The target is an ABM domain-containing protein from Sphingomonadaceae.

Target sequence: MAIGAFVTLTPKVGAAAELLERTVDVIADVRTEPGNLMSVTLRDPDQPEKIFLFEIYRDQAAIAAHKVAAHSVEKGPAVHALFGEPLHTAWFETVDWPEDPRS

Starting nanobody, numbered sequentially rather than by an antibody scheme: QVQLQESGGGLVQAGGSLRLSCAASGNIDDIAIMGWYRQAPGKEREFVAAISIDGTTYYADSVKGRFTISRDNAKNTVYLQMNSLKPEDTAVYYCASIWGDYWGQGTQVTVSS

The predicted pose of the binder on its target:
Amino acid sequence: MAIGAFVTLTPKVGAAAELLERTVDVIADVRTEPGNLMSVTLRDPDQPEKIFLFEIYRDQAAIAAHKVAAHSVEKGPAVHALFGEPLHTAWFETVDWPEDPRS
Amino acid sequence: QVQLQESGGGLVQAGGSLRLSCAASGNIDDIAIMGWYRQAPGKEREFVAAISIDGTTYYADSVKGRFTISRDNAKNTVYLQMNSLKPEDTAVYYCASIWGDYWGQGTQVTVSS
């Protein structure tokens, strides 16, 4: 059973473009974590100022490793500096998760 | 879950110093990166400083050289040493954790001219 995370990032006024750039950069590092199965940066056309992440981790140990990973520790403060409010994470358990992506 | 409690705010004269504390409890992974934000009346909340569990720090340009963030990992407490305070530093200061969308209740800092 894998663990899903839906993350909402709310930038401070005027910081949306910089937050997106820094988020894409750190998410590339996150995808190198052995326990990260998927990380996708998303935008909602109805909330263009916000940034969303959709992530799947192998298990709780993978999430713990992610939180203390070198790239998280090194890049996290600069990303945090661009938030207008704390990030929000909704946690999920996978019920059905394809092992082999289609097309 | 993380609980954050700020302390150390107050009234201080310009040029003075003040030290804020943020005691954290809960999941240790959720407090690997801790920071301070502030909000002045009529303004948006703004970043002040952040510190990672390994000691990596980041500061807003407006406070570099005047403020020092530190942490005591044995006590799960983060400190903000604020020196050379200016009236524009007047704000409610909030402690926050990056991974768990947790904020403290805030502590008022008022710098009189």
């Amino acid at each position: 059973m894998a663990i899903g995370a839906f993350v909402t990032l709310t930038p401070k006024v005027g910081a949306a473009a910089e937050l997106l750039e820094r988020t894409v950069d750190v998410i590339a590092d996150v995808r190198t974590e052995p326990g990260n199965l998927m990380s996708v940066t998303l935008r909602d056309p109805d909330q263009p100022e916000k940034i969303f992440l959709f992530e799947i981790y192998r298990d709780q140990a993978a999430i713990a490793a992610h939180k203390v990973a070198a790239h998280s520790v090194e890049k996290g403060p600069a990303v945090h500096a661009l938030f207008g409010e704390p990030l929000h994470t909704a946690w999920f358990e996978t019920v059905d998760w394809p092992e082999d992506p289609r097309s | 879950q993380v609980q954050l409690q700020e302390s150390g705010g107050g009234l201080v004269q310009a040029g003075g110093s003040l030290r804020l504390s943020c005691a954290a409890s809960g999941n240790i992974d959720d407090i690997a990166i801790m920071g301070w934000y502030r909000q002045a009346p009529g303004k948006e909340r703004e970043f002040v400083a952040a510190i990672s569990i390994d000691g990596t720090t980041y500061y807003a340009d407006s406070v570099k050289g005047r403020f020092t963030i530190s942490r005591d990992n044995a006590k799960n407490t983060v400190y903000l040493q604020m020196n050379s305070l200016k009236p524009e530093d007047t704000a409610v200061y909030y402690c926050a954790s990056i991974w768990g969308d947790y904020w403290g209740q805030g502590t008022q800092v008022t710098v009189s001219s």

Every structure and binding outcome here comes from computational prediction, and none has been measured.

How does binding respond to changing the binder's Asp30 to Tyr, in CDR1? Predicted binding is impaired. Asp30 forms a salt bridge with the target's Lys67, and with tyrosine there the nanobody can no longer be placed reliably. A neutral ring cannot supply that charge pairing, which probably helps anchor the loop. The starting design remains the baseline, the design on which each variant is built and against which it is judged.

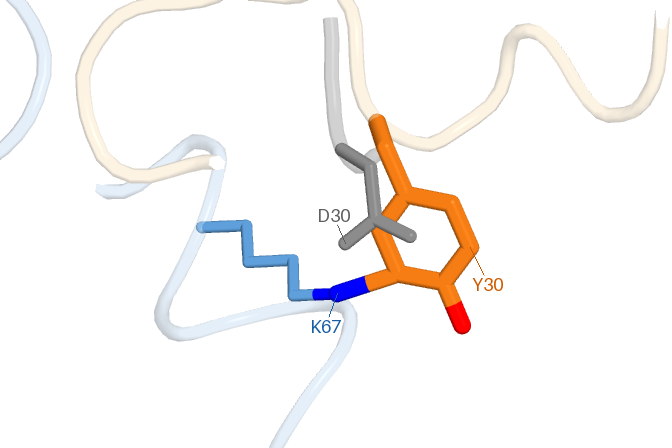
Asp30 to Tyr beside the target's Lys67, with the old side chain gray, the new one orange and the target blue. The close-ups each come from a single predicted structure, whose polar contacts are dashed; the text follows the consensus of the predictions, so the two can differ.

Does Tyr58 to Leu, in CDR2, make the binder stickier? No, it is predicted to be less sticky. The tyrosine lies against Pro77, Ala78 and Ala81 on a target helix, while the leucine variant finds no convincing binding position. Hydrophobic character alone seems insufficient here.

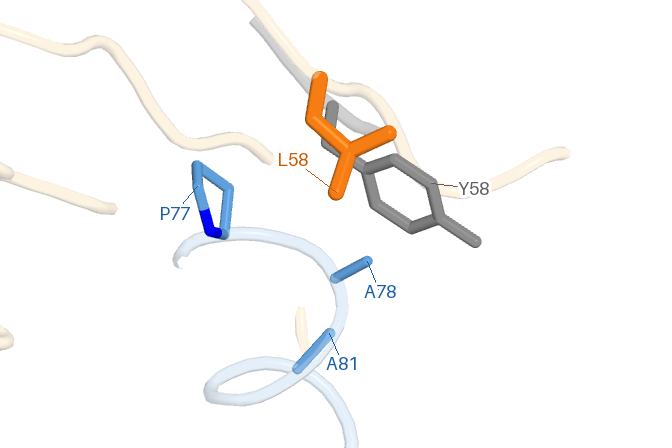
Tyr58 to Leu, with the target's Pro77, Ala78 and Ala81.

Does Trp99 to Asp, in CDR3, help or harm? It harms predicted binding. Trp99 rests against the target's Lys67 and Ser72 and hydrogen-bonds to the Lys67 backbone. Aspartate has neither the broad ring nor its hydrogen-bond donor, which may be why the modelled complex becomes uncertain.

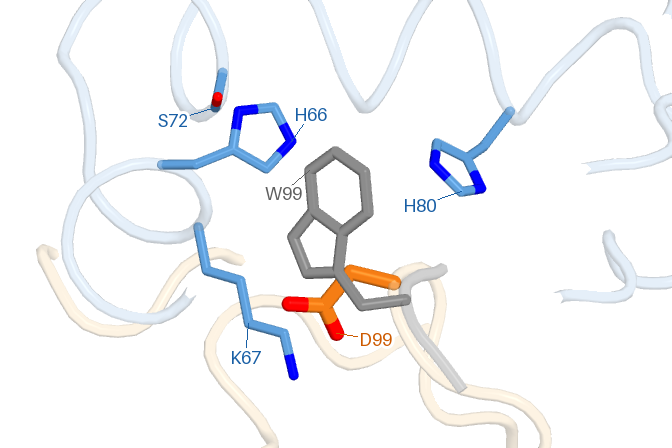
Trp99 to Asp, with the target's His66, Lys67, Ser72 and His80.

What does changing the binder's Tyr58 to Arg do to binding? Computed binding is essentially unchanged, so the baseline stays. The nanobody sits differently, however. Arg58 leaves the tyrosine's patch to contact the target's Val68, Ala69 and Ala70, hydrogen-bonding to the Val68 backbone. A similar outcome can thus conceal a different interface.

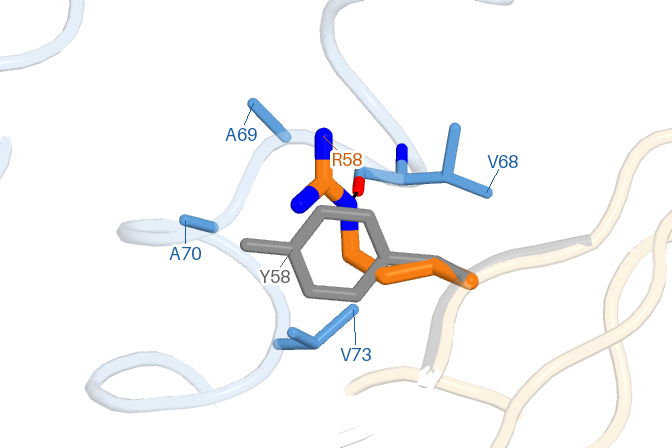
Tyr58 to Arg near the target's Val68, Ala69 and Ala70, with the old binder laid onto the new pose.

Is the binder stickier when Tyr58 to Arg is combined with Asp101 to Gly, in CDR3? No, it is modelled as about as sticky as the baseline. The binder is again reoriented, with Arg58 against the target's Val68, Ala69 and Ala70. Asp101 only grazes the target's Pro86 and Leu87, and glycine makes no consistent contact, so the acid appears to matter little in this setting. Neither replacement is kept.

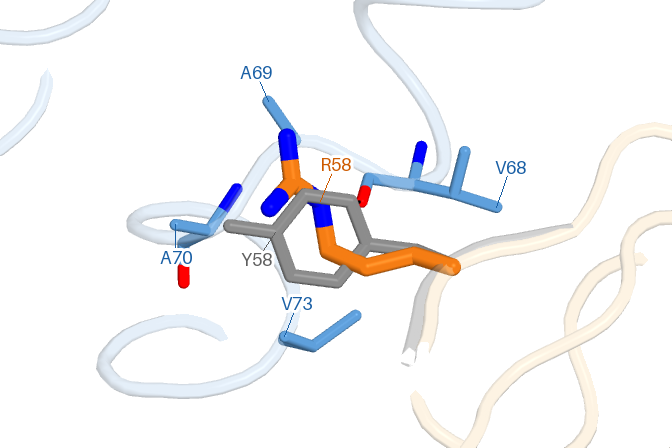
Tyr58 to Arg in the paired variant, near the target's Val68, Ala69 and Ala70, with the old binder laid onto the new pose.

Is Asp29 to Trp, in CDR1, a help or a harm? Neither, really, according to the prediction. Tryptophan meets the same target residues as aspartate, Ala64 and Lys67. The position evidently tolerates extra bulk and the loss of its charge, but the ring finds no new partner and is not adopted.

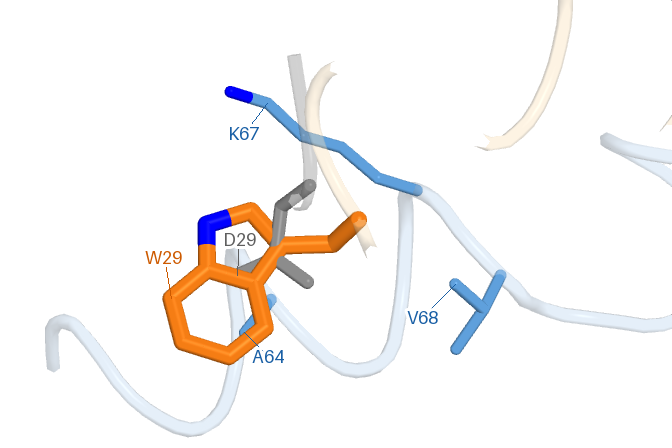
Asp29 to Trp, with the target's Ala64, Lys67 and Val68.

How does binding fare with Ala32 to Asp, also in CDR1? It is predicted to weaken. Alanine just brushes the target's Lys67 and Val68, and the aspartate variant has no dependable placement. A nearby lysine does not guarantee a salt bridge, and a larger, charged group may be hard to accommodate here.

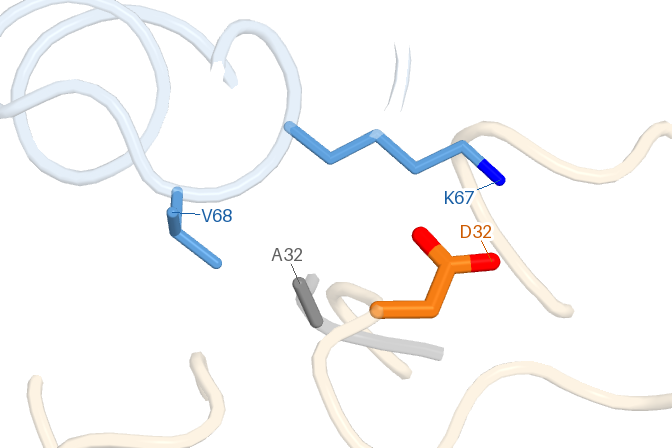
Ala32 to Asp, with the target's Lys67 and Val68.

Does Asp29 to Glu make the nanobody stickier? Yes, it is predicted to be stickier, and this variant becomes the baseline. Glutamate keeps the charge and adds a methylene of reach, yet it touches the same target residues, Ala64 and Lys67. The binder's Trp99 even loses its hydrogen bond to the Lys67 backbone. The contacts do not explain the gain.

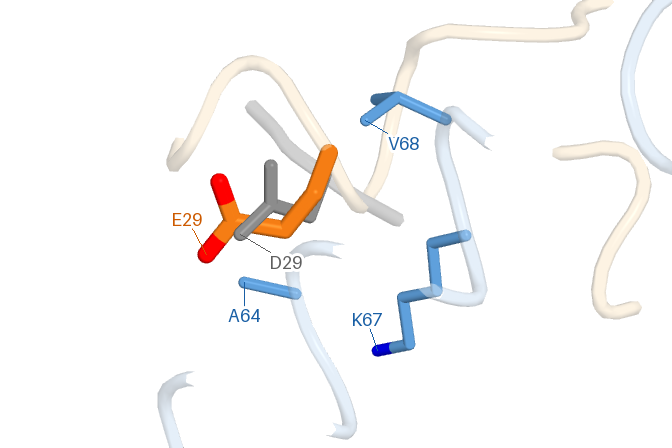
Asp29 to Glu, with the target's Ala64, Lys67 and Val68.

Taken together, do Asp54 to Leu in CDR2 and Ile98 to Phe in CDR3 help or harm? They help predicted binding, and both join Glu29 in the baseline. Leu54 lies on the target's Val73 as aspartate does, but offers that nonpolar side chain a nonpolar partner. Phe98, like isoleucine, presses against the target's His80 and hydrogen-bonds to it through its own backbone. Elsewhere, the binder's Thr56 reaches the target's Glu74, and Trp99 recovers its bond to the target backbone. A better hydrophobic match is plausible, although neither replacement can be credited separately.

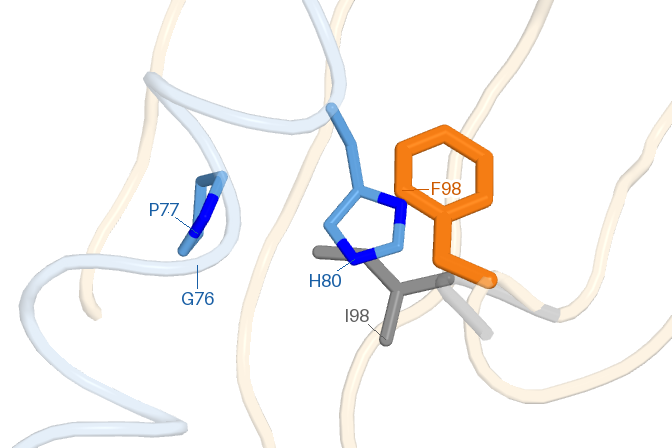
Ile98 to Phe, with the target's Gly76, Pro77 and His80.

What is the effect of changing the binder's Tyr58 to Lys? Predicted binding is severely impaired. Lysine abandons the target's Pro77, Ala78 and Ala81 for Val73 and a salt bridge with Glu74, and the nanobody shifts. Some new contacts form, but the binder's Asp30 loses its salt bridge to the target's Lys67, and Glu29 parts from the target's Ala64. The new charge pair seems to come at the cost of a better arrangement.

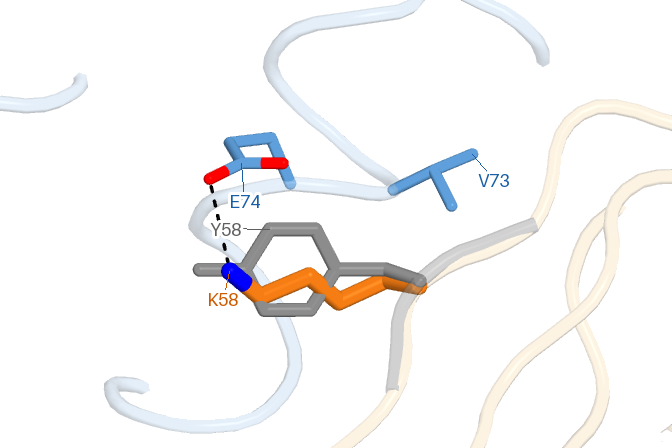
Tyr58 to Lys near the target's Val73 and Glu74, with the old binder laid onto the new pose.

Do Ile31 to Leu and Ile33 to Leu, both in CDR1, make the binder stickier? No, the pair is computed to be less sticky. Position 31 has no lasting target contact with either side chain. Leu33 keeps the target's Gly76 and Pro77 and adds Val73, while the backbone of the binder's Phe98 loses its hydrogen bond to the target's His80. Altered branching may disturb the loop's fit, but either replacement could be responsible.

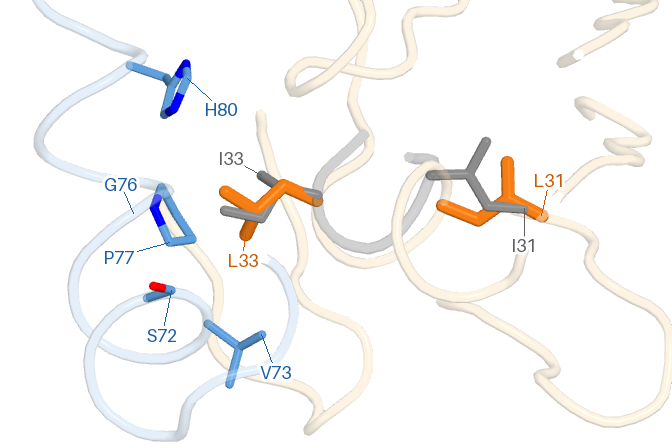
Ile31 to Leu and Ile33 to Leu, with the target's Val73, Gly76, Pro77 and His80.

Does Tyr58 to Asn help or harm the binder? It helps in the prediction, and Asn58 enters the baseline. The small, neutral amide stays on the target's Pro77 and Ala78 while giving up Ala81. The binder's framework residues Tyr37 and Phe47 gain packing against the target's His80, and its Phe98 gains the target's Val79 while losing the backbone hydrogen bond to His80. A compact polar residue may let these neighbours settle more closely around the helix.

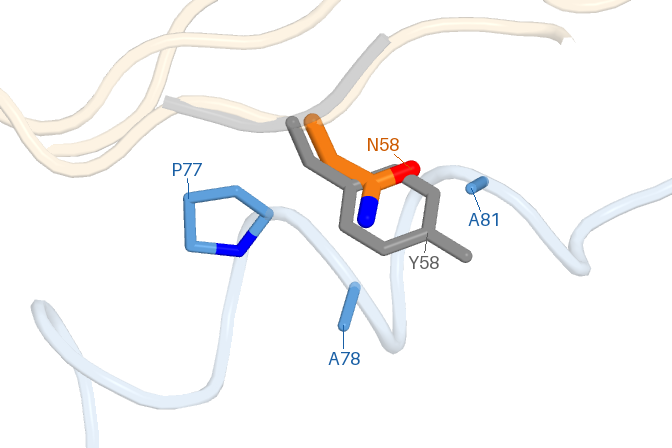
Tyr58 to Asn, with the target's Pro77, Ala78 and Ala81.

How does binding change with the binder's Ala32 to Val? It is predicted to be far weaker. Valine turns alanine's faint contact with the target's Val68 and Val73 into real packing. However, the binder's Glu29 comes away from the target's Ala64 and Lys67, and its Ile33 from Val73. Together with the aspartate result, this suggests that position 32 must stay small for its neighbours to fit.

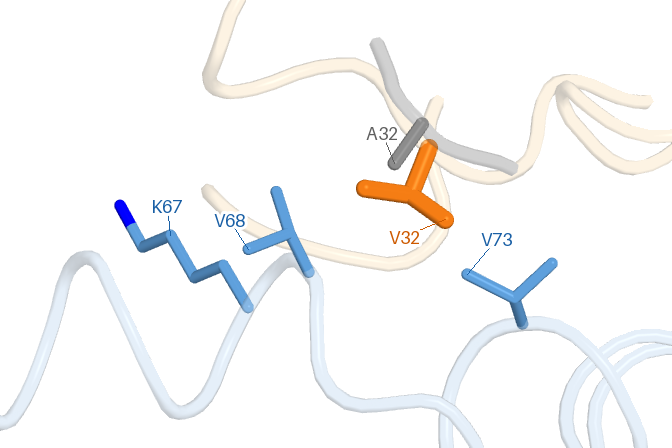
Ala32 to Val, with the target's Lys67, Val68 and Val73.

Does Gly35 to Lys, at the end of CDR1, give a stickier binder? No, the variant is expected to be much less sticky. Glycine lies just within reach of the target's His80, and with lysine no trustworthy complex emerges. A long, charged side chain probably crowds the space where the binder receives that histidine.

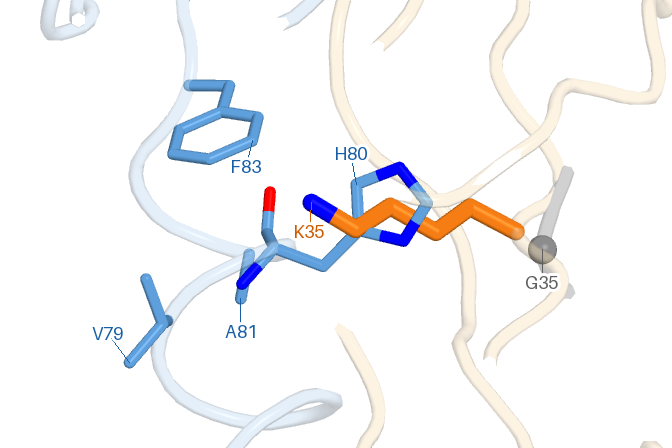
Gly35 to Lys near the target's Val79, His80, Ala81 and Phe83, with the variant laid onto the earlier design's pose.

Is the binder helped or harmed by Phe98 to Trp? Its predicted binding is greatly harmed. In the baseline, Phe98 nestles among the target's Gly76, Val79, His80, Phe83 and Leu87. Tryptophan keeps all but Leu87, yet the nanobody moves. Its Ile33 leaves the target's Gly76 and Pro77, and its Tyr37 loses a hydrogen bond to the His80 backbone. A new salt bridge from the binder's Glu44 to the target's Lys12 does not compensate. The larger ring may be too bulky for this seat.

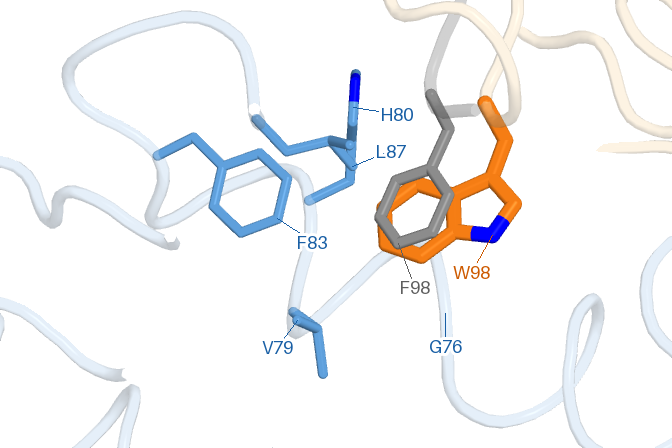
Phe98 to Trp, with the target's Gly76, Val79, His80, Phe83 and Leu87.

What happens when the binder takes both Asn58 to Asp and Trp99 to Leu? Computed binding is sharply impaired. Asp58 retains the target's Pro77 and Ala78 and adds Ala81, placing a charge on a nonpolar patch. Leu99 still touches the target's Lys67 but loses His66 and the hydrogen bond to the Lys67 backbone. The binder's Tyr37 also loses its packing on the target's His80 and its bond to that backbone. Both replacements are plausible liabilities, and their shares cannot be separated.

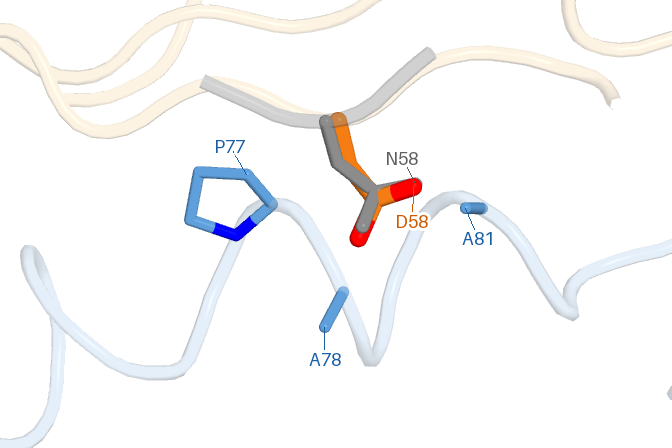
Asn58 to Asp, with the target's Pro77, Ala78 and Ala81.

Is the nanobody stickier with Asp30 to Glu? No, it is predicted to be far less sticky. Although glutamate keeps the charge that pairs with the target's Lys67, the variant has no well-defined position on the target. Since tyrosine also fares poorly, this site seems to depend on aspartate's length as well as its charge. The same replacement is favored at neighbouring position 29, so a conservative change has to be judged site by site.

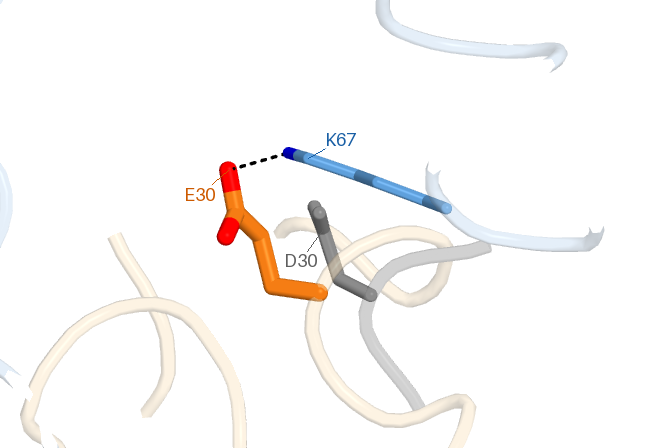
Asp30 to Glu, with the target's Lys67.

Does Ile51 to Asn, in CDR2, help or hurt? Neither, as modelled, and isoleucine stays. Both residues only skim the target's Pro77, which probably explains why a marked change in polarity matters so little.

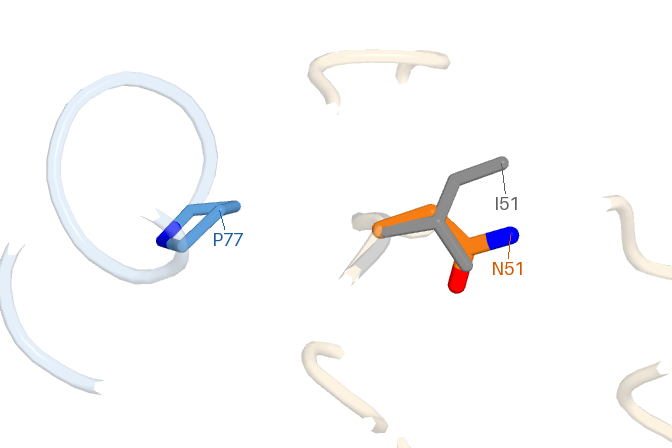
Ile51 to Asn, with the target's Pro77.

How does binding respond to changing the binder's Phe98 to Asn? It is predicted to stay about the same, and phenylalanine is retained. Asn98 gives up the ring's packing on the target's Gly76, Val79, His80, Phe83 and Leu87, making only a hydrogen bond from its backbone to His80. The nanobody adopts a different orientation, so this says little about the ring's worth in the baseline. The local contacts do not explain the even result.

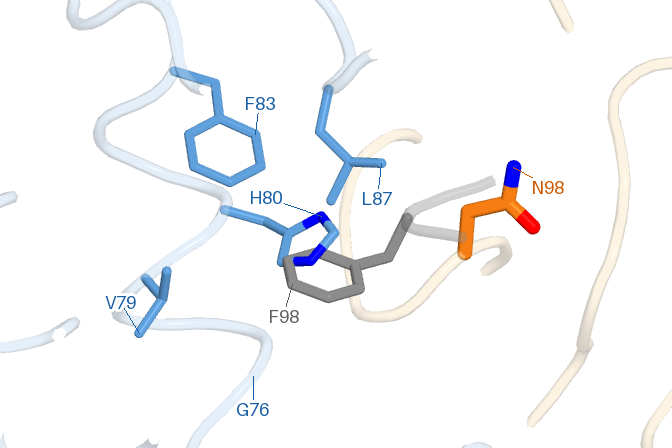
Phe98 to Asn, with the target's Gly76, Val79, His80, Phe83 and Leu87.

The best design overall carries Asp29 to Glu, Asp54 to Leu, Tyr58 to Asn and Ile98 to Phe. It is predicted to bind far better than the starting nanobody, and its interface is modelled with confidence.

Final sequence: QVQLQESGGGLVQAGGSLRLSCAASGNIEDIAIMGWYRQAPGKEREFVAAISILGTTNYADSVKGRFTISRDNAKNTVYLQMNSLKPEDTAVYYCASFWGDYWGQGTQVTVSS

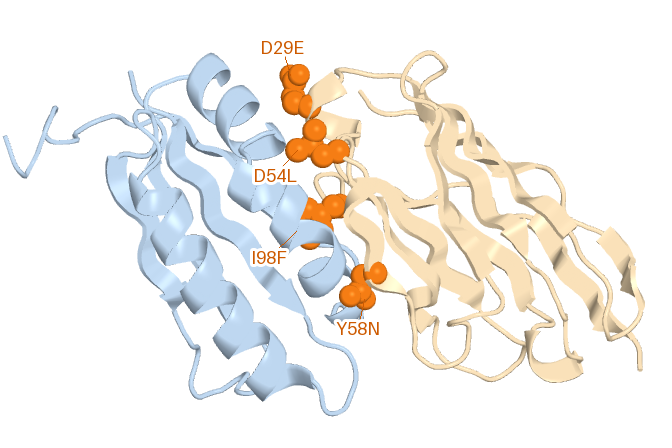
The whole final complex, with the target pale blue, the binder pale orange and the side chains that differ from the start as orange spheres.

The predictions favor a binder that holds the target's Lys67 while covering its helical surface from Val73 to Ala81. At Lys67, they favor the binder's short, acidic Asp30 for the salt bridge, Trp99 for packing and a hydrogen bond to the target backbone, and Glu29 alongside. Around the target's His80, the best design places the aromatic Tyr37, Phe47 and Phe98, with Tyr37 also supplying hydrogen bonds. The target's Val73 and Pro77 are covered by the binder's Ile33, Ala50, Ser52, Leu54 and Thr56, and compact, neutral asparagine is the best residue tried at position 58. Leu54 and Phe98 are supported as a pair, while Tyr37, Phe47, Ala50, Ser52 and Thr56 are never varied, so their roles rest on modelled contacts alone.

The predictions disfavor larger side chains at the binder's Ala32 and Gly35, tryptophan at 98, leucine or lysine at 58, and leucines at 31 and 33 together. They also disfavor every tested variant that replaces Asp30 or Trp99. Added contacts, even salt bridges, bring no predicted benefit here when they come with a shift that pulls CDR1 from its established partners.